# Side chain by side chain: a minibinder for a DUF1876 protein

The starting design was an 86-residue minibinder aimed at a DUF1876 domain-containing protein from Nocardiopsaceae.

Target sequence: MHTMKRWNIDILLSEESEGEYTRTWAEVGLASDDGSSLRGHGMARKHPADEDVPEIGDELAVSRALADLSRQLRQVAAEDISEHTGTPWRP

Starting binder: GKIFRMYNFGEDADPNSDDPYEREAYEEYQIYLELVSELREKYDISASKFARFEGAALFAYGYSKPKNLEAARKLLESVLLEVLAQ

Co-folded model of the target and the binder:
Amino acid sequence: MHTMKRWNIDILLSEESEGEYTRTWAEVGLASDDGSSLRGHGMARKHPADEDVPEIGDELAVSRALADLSRQLRQVAAEDISEHTGTPWRP
Amino acid sequence: GKIFRMYNFGEDADPNSDDPYEREAYEEYQIYLELVSELREKYDISASKFARFEGAALFAYGYSKPKNLEAARKLLESVLLEVLAQ
């Protein structure tokens, strides 16, 4: 038996100034076919003395948002496994 | 020249840094952690919902930059209650 599923992640980046420094916010959304969703968040704040290289802020913020999403998804999976087995799941 | 310094709201900040921006970020993150710990003890919620709360809470805290401890507590509690309503 061969079953394929497709999940999608949408990434939203926002770059803004806060006083003397630039910060980047990232939100990553995972949507499944059954309508459930998770959202991860990440940030990168450039020190005002450093050169302004927007790509670095974008990359770091997105990387951190994806890590946050991954952490949340692992907890959902752990709960689902425990519910089906009737015992705590230890990852 | 200086090294690039990109903080994730103080999580990676060095408390002993000679840079006041880095020390301030560290202190703000410690306040956040204390409030999150307080809310974990106050509410009995699943690990997956708490993980979802943690992600949303760090973002809301860093974005809003609440003026004092009471405002921060109210902000984080409101985020938790929204997660519990989902």

The binder met the target in two main areas. Its N-terminal loop ran beside the target strand carrying M43 to K46 and the loop that follows, also reaching I56, L60 and R64 on a helix. The binder's second helix stretched from the target's helical R71 to E79 segment across to W25 and H41 on the sheet.

None of these binders was made or assayed, so every structure and binding effect below is a computed prediction. Each variant was built from and compared with the best design so far, called the working design.

## M6W

M6, in the binder's N-terminal loop, lay against the target's A44, R45, K46, I56 and L60, and its backbone hydrogen-bonded to R64. With tryptophan there, predicted affinity was essentially unchanged.

W6 kept only the contacts with R45 and K46, so its extra bulk apparently found little use in this pose. The starting design stayed in place.

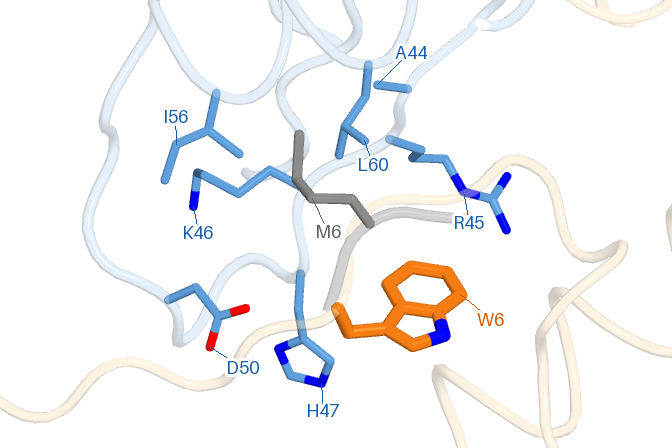
M6W beside the target's R45, K46, I56 and L60, with the old side chain in gray, the new one in orange and target residues in blue. Dashes in these pictures mark polar contacts in a single prediction; only those that persist from model to model count as bonds in the text.

## I3K+M6W

The same tryptophan was paired with lysine at binder position 3, where isoleucine had only grazed the target's D50. This variant was predicted to bind more tightly and became the working design.

W6 now kept all of methionine's contacts and added the target's T22 and G57, while K3 brushed D50 and E51. Since tryptophan alone had changed little, lysine seems to have mattered in this combination, perhaps by drawing the loop toward those acidic residues and helping the ring settle.

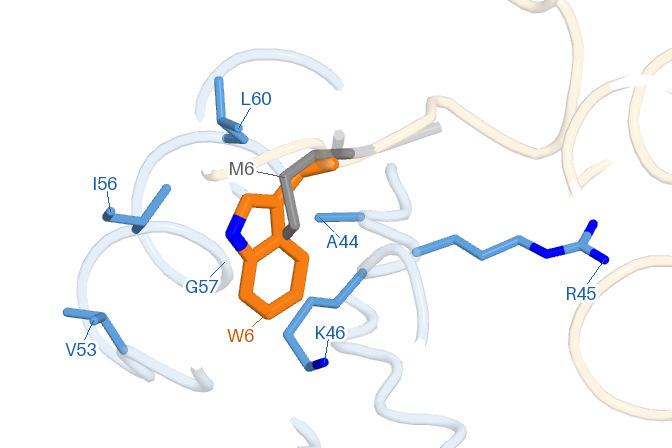
M6W with the target's A44, R45, K46, I56, G57 and L60.

## F4L

The binder's F4, in the same loop, rested on the target's V53 and I56. Shrinking it to leucine was expected to hurt, and phenylalanine stayed.

The variant could not be placed reliably on the target, leaving its contacts unknown. Leucine is also hydrophobic, but may lack the reach and flat face to cover this patch.

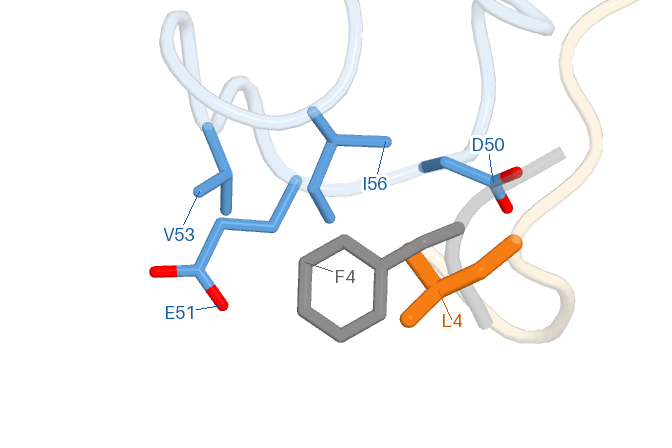
F4L near the target's D50, E51, V53 and I56.

## Y63R

On the binder's second helix, Y63 leaned against the target's W25. Arginine in its place was predicted to bind much more tightly, and the mutation joined the working design.

R63 held on to W25 and added a salt bridge to the target's E16. Arginine probably suits this spot because it can lie along an aromatic ring while presenting a positive charge to a neighboring acid.

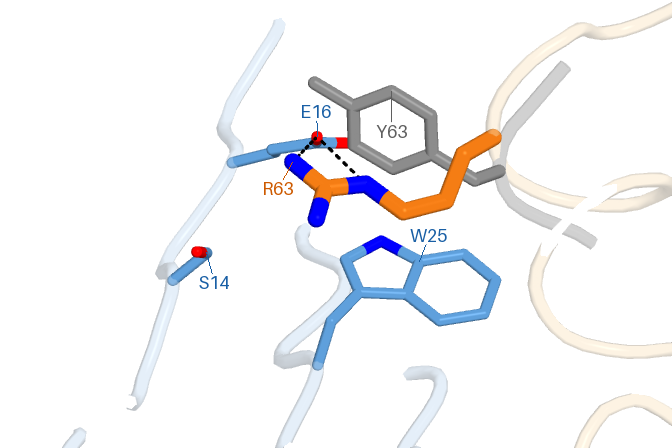
Y63R with the target's S14, E16 and W25.

## W6Y+F9M

Two aromatic residues in the binder's loop changed together. W6 occupied the site between the target's strand and helix, while F9 touched M43 and made a backbone hydrogen bond to R45. Predicted affinity fell sharply, and neither mutation was kept.

Y6 retained much of the site and hydrogen-bonded to the backbone of the target's V53, but lost T22 and R45. M9 still touched M43, without the bond to R45. A looser fit along the strand is plausible, though either mutation could be responsible.

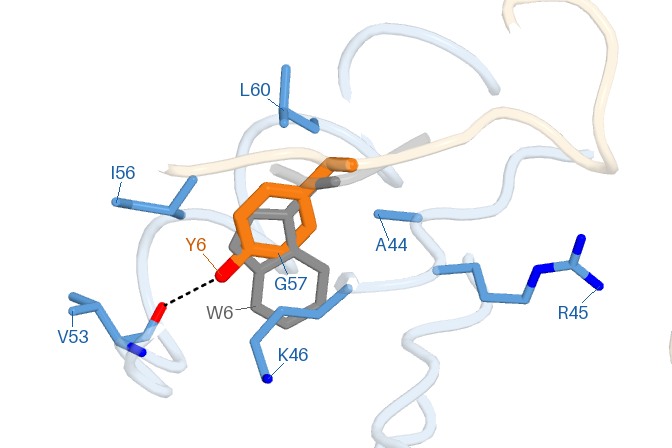
W6Y among the target's A44, K46, V53, I56, G57 and L60.

## F4L alongside R63

Leucine was tried at binder position 4 again, now with R63 present and F4 still covering the target's V53 and I56. The mutation was predicted to be highly damaging and was dropped.

L4 left both partners and only skimmed the target's L60. The binder's K2 also lost a salt bridge to E51, and W6 lost touch with T22. Together, the leucine variants suggest that the phenylalanine ring helps seat the whole loop.

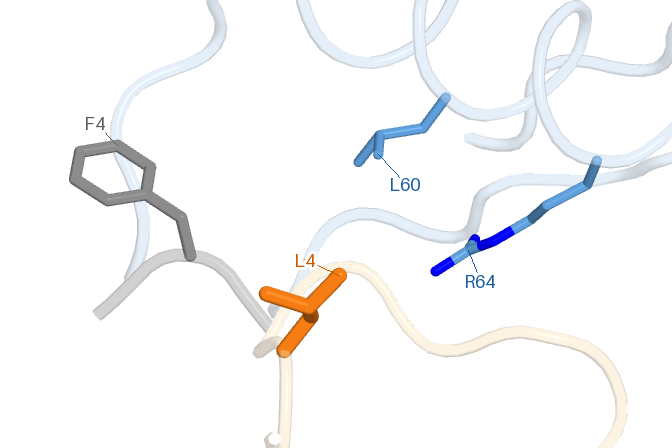
F4L near the target's L60 and R64, with the earlier binder laid onto the new pose.

## A56S

The binder's A56, on the second helix, made only glancing contact with the target's H41. The serine variant was predicted to bind far more weakly, so alanine remained.

S56 touched H41 just as lightly, and the distant binder residue R5 stopped packing against the target's D50. These contacts hardly explain so large an effect. Serine's poorer helix-forming tendency may have contributed.

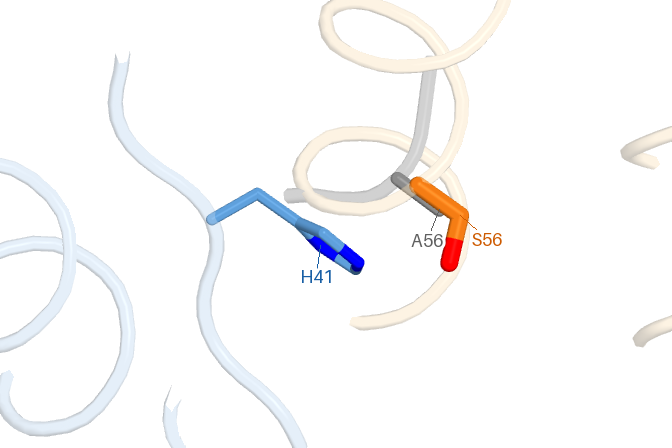
A56S next to the target's H41.

## K3M+D19E

The binder's K3 sat loosely by the target's D50 and E51. D19, in the loop before the binder's first helix, both touched and hydrogen-bonded to the target's H47. Changing the pair was expected to hurt considerably, and the working design stood.

M3 only brushed D50, and E19 kept the hydrogen bond without the packing. The binder's K2, R5 and W6 lost contacts too. Removing a positive charge near the acidic target loop may have been costly, but lengthening residue 19 could also be to blame.

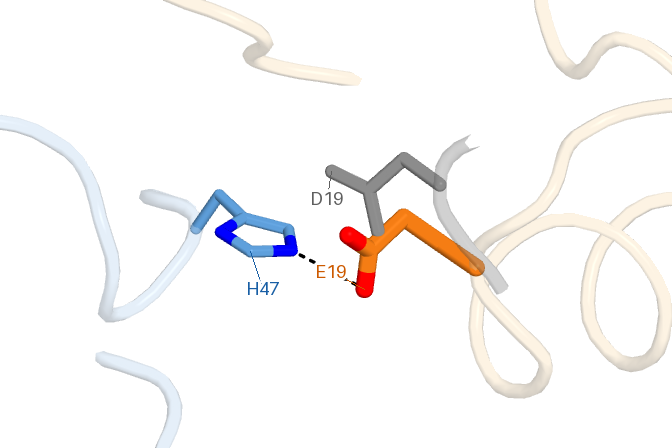
D19E beside the target's H47.

## R52I

R52, on the binder's second helix, lay just within reach of the target's S37, L38 and Q72. Isoleucine here was predicted to be very harmful and was not retained.

Although I52 packed against L38, the binder's D12 lost its salt bridge to the target's R64, and R5 no longer packed on D50. A side chain that branches close to the backbone may sit awkwardly here and shift the binder, but the local contacts give no clear explanation.

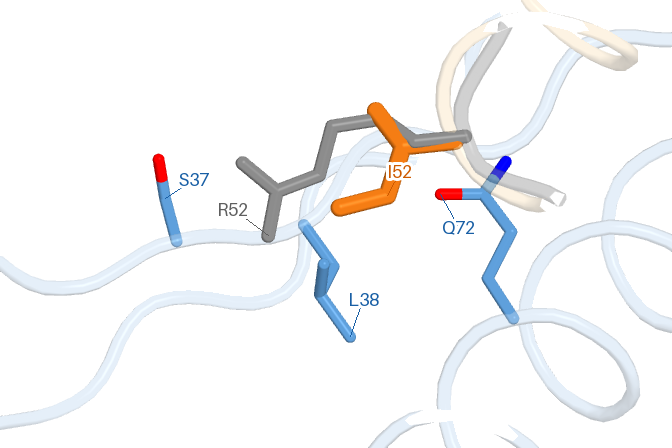
R52I with the target's S37, L38 and Q72.

## G55R+L76I

G55, in the binder's second helix, made a backbone hydrogen bond to the target's H41, while L76, in the third helix, had no consistent target contact. Predicted affinity rose with the two mutations, and both were carried forward.

R55 lay against the target's D68, though it also came near the like-charged R71. I76 stayed off the interface, and the binder's E28 gained a salt bridge to the target's R23. Replacing glycine may have steadied the helix while adding contact surface, but neither mutation was tried alone.

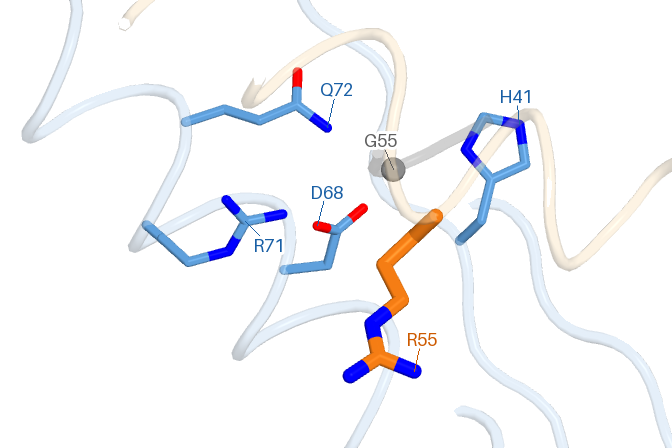
G55R among the target's H41, D68, R71 and Q72.

## R5N+Y7Q

The binder's R5 formed a salt bridge with the target's D50, paired backbones with H47 and packed against both. Y7 touched H47 and made backbone hydrogen bonds to R45 and R64. The double mutant was predicted to bind much more weakly and was set aside.

N5 had no lasting contact with the target, and Q7 bonded only to R45. The binder's K2, F4 and W6 each lost a partner as well. The loop seems to have come partly loose, which a new hydrogen bond from R63 to the target's S14 did not offset.

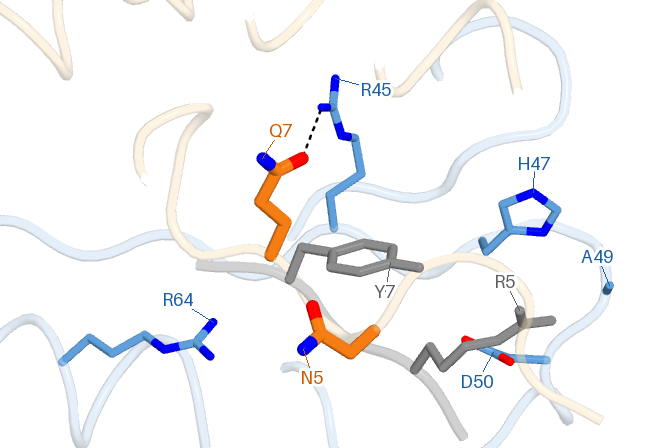
R5N and Y7Q near the target's R45, H47, D50 and R64.

## A71E

A71, in the binder's third helix, made no regular contact with the target. Glutamate was predicted to be harmless but brought no clear gain, so the working design kept alanine.

E71 did not engage the target either, which probably explains why the added charge mattered so little.

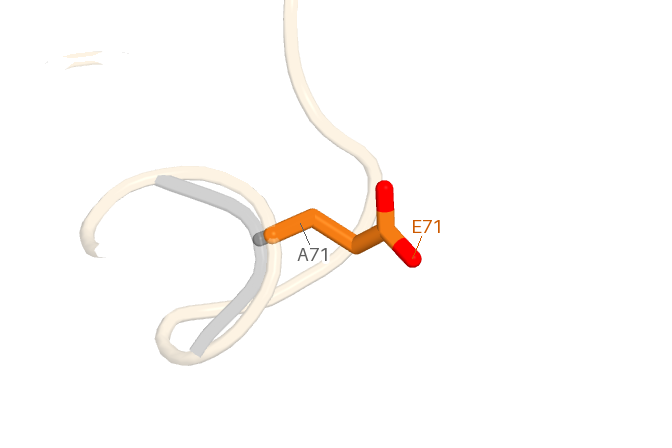
A71E, with no target residue close enough to be drawn.

## S48N+F59Q

Both positions lie on the binder's second helix. S48 touched the target's Q75 and E79 and hydrogen-bonded to the latter, while F59 spread over W25, E27 and H41. Predicted affinity fell steeply, and the pair was discarded.

No dependable pose emerged. Glutamine may be a poor substitute for a ring lying on the sheet, and asparagine may not fit beside E79, but their effects cannot be separated.

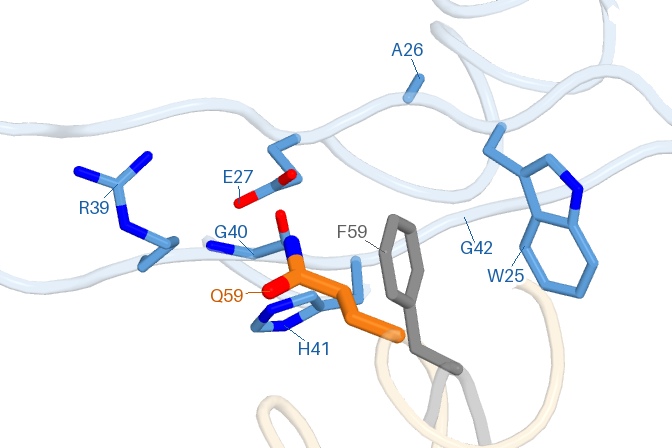
F59Q by the target's W25, E27 and H41, with the variant laid onto the earlier design's pose.

## R52Y

By this point, the binder's R52 rested against the target's L38. Tyrosine was predicted to be tolerated, with no real advantage, and arginine stayed.

Y52 packed on the target's H41 and Q72 instead. Nearby, the binder's A47, R55 and F59 gained contacts while S48 and A51 lost some, which looks like an even trade. Position 52 therefore did not seem to need a positive charge in this background.

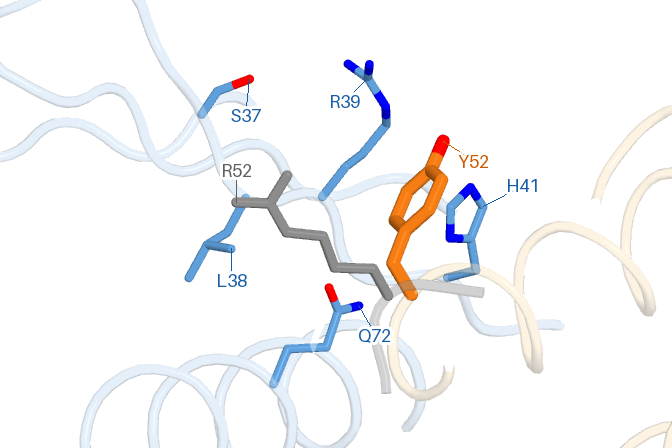
R52Y with the target's L38, H41 and Q72.

## W6L+R52E

This variant replaced the binder's W6, nestled between the target's A44 to K46 strand and the helix bearing I56 and L60, along with R52, which touched L38. The combination was predicted to be severely damaging and was not adopted.

Its placement was too uncertain to read contacts from. Leucine may underfill the tryptophan site, and glutamate reverses a charge on the helix, so either or both could account for the result.

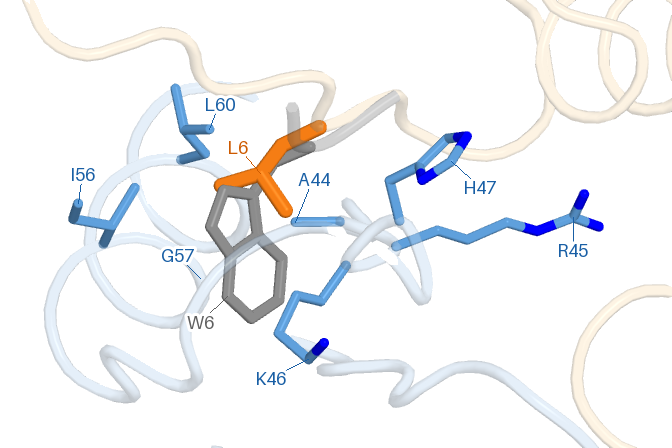
W6L near the target's A44, R45, K46, I56 and L60.

## F59V+R63D

The binder's F59 covered the target's W25, E27 and H41, and R63, one helical turn away, touched W25 and formed a salt bridge with E16. With valine and aspartate substituted, the variant was predicted to bind far more weakly, leaving the working design unchanged.

Again there was no trustworthy pose. Both replacements are smaller, and aspartate would bring a negative charge toward E16, so lost packing and repulsion are both plausible causes.

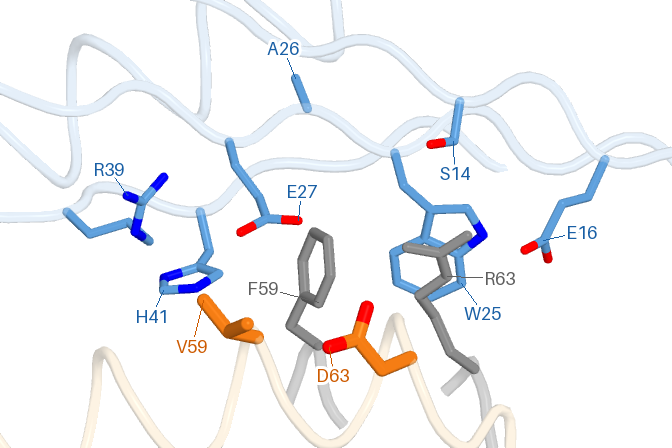
F59V and R63D by the target's E16, W25, E27 and H41, with the variant laid onto the earlier design's pose.

## The final design

The best design carried I3K, M6W, G55R, Y63R and L76I. It was predicted to bind much more tightly than the start, with a confidently modelled interface.

Final binder: GKKFRWYNFGEDADPNSDDPYEREAYEEYQIYLELVSELREKYDISASKFARFERAALFAYGRSKPKNLEAARKLIESVLLEVLAQ

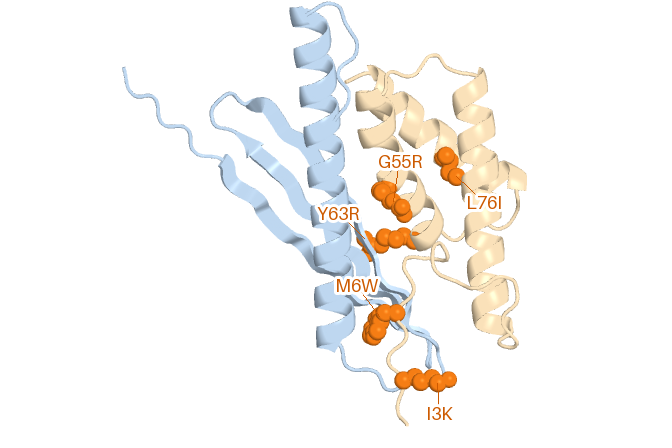
The final complex, with the target in pale blue, the binder in pale orange and the side chains that differ from the start as orange spheres.

## What this target wants from a binder

In the binder's N-terminal loop, the predictions favor hydrophobic bulk flanked by positive charge. F4 covered the target's V53 and I56, and W6 filled the space between strand and helix, at least with K3 present. K2 and R5 paired with the target's E51 and D50, while the backbones of binder residues 5 and 7 bonded to H47 and R45.

On the second helix, the clearest predicted preference was arginine at 63, serving both the target's W25 and E16. The favored design also kept an aromatic ring at 59, alanine at 56 and serine at 48, and gained arginine at 55, though only 56 among these was changed alone. Position 52 accepted arginine or tyrosine, and 71, away from the interface, accepted glutamate.

The predictions argue against leucine at 4, isoleucine at 52 and serine at 56. They also disfavored every paired change that shrank the rings at 6, 7 or 59 or removed the positive charges at 3, 5 or 63, although those pairs leave individual blame unsettled.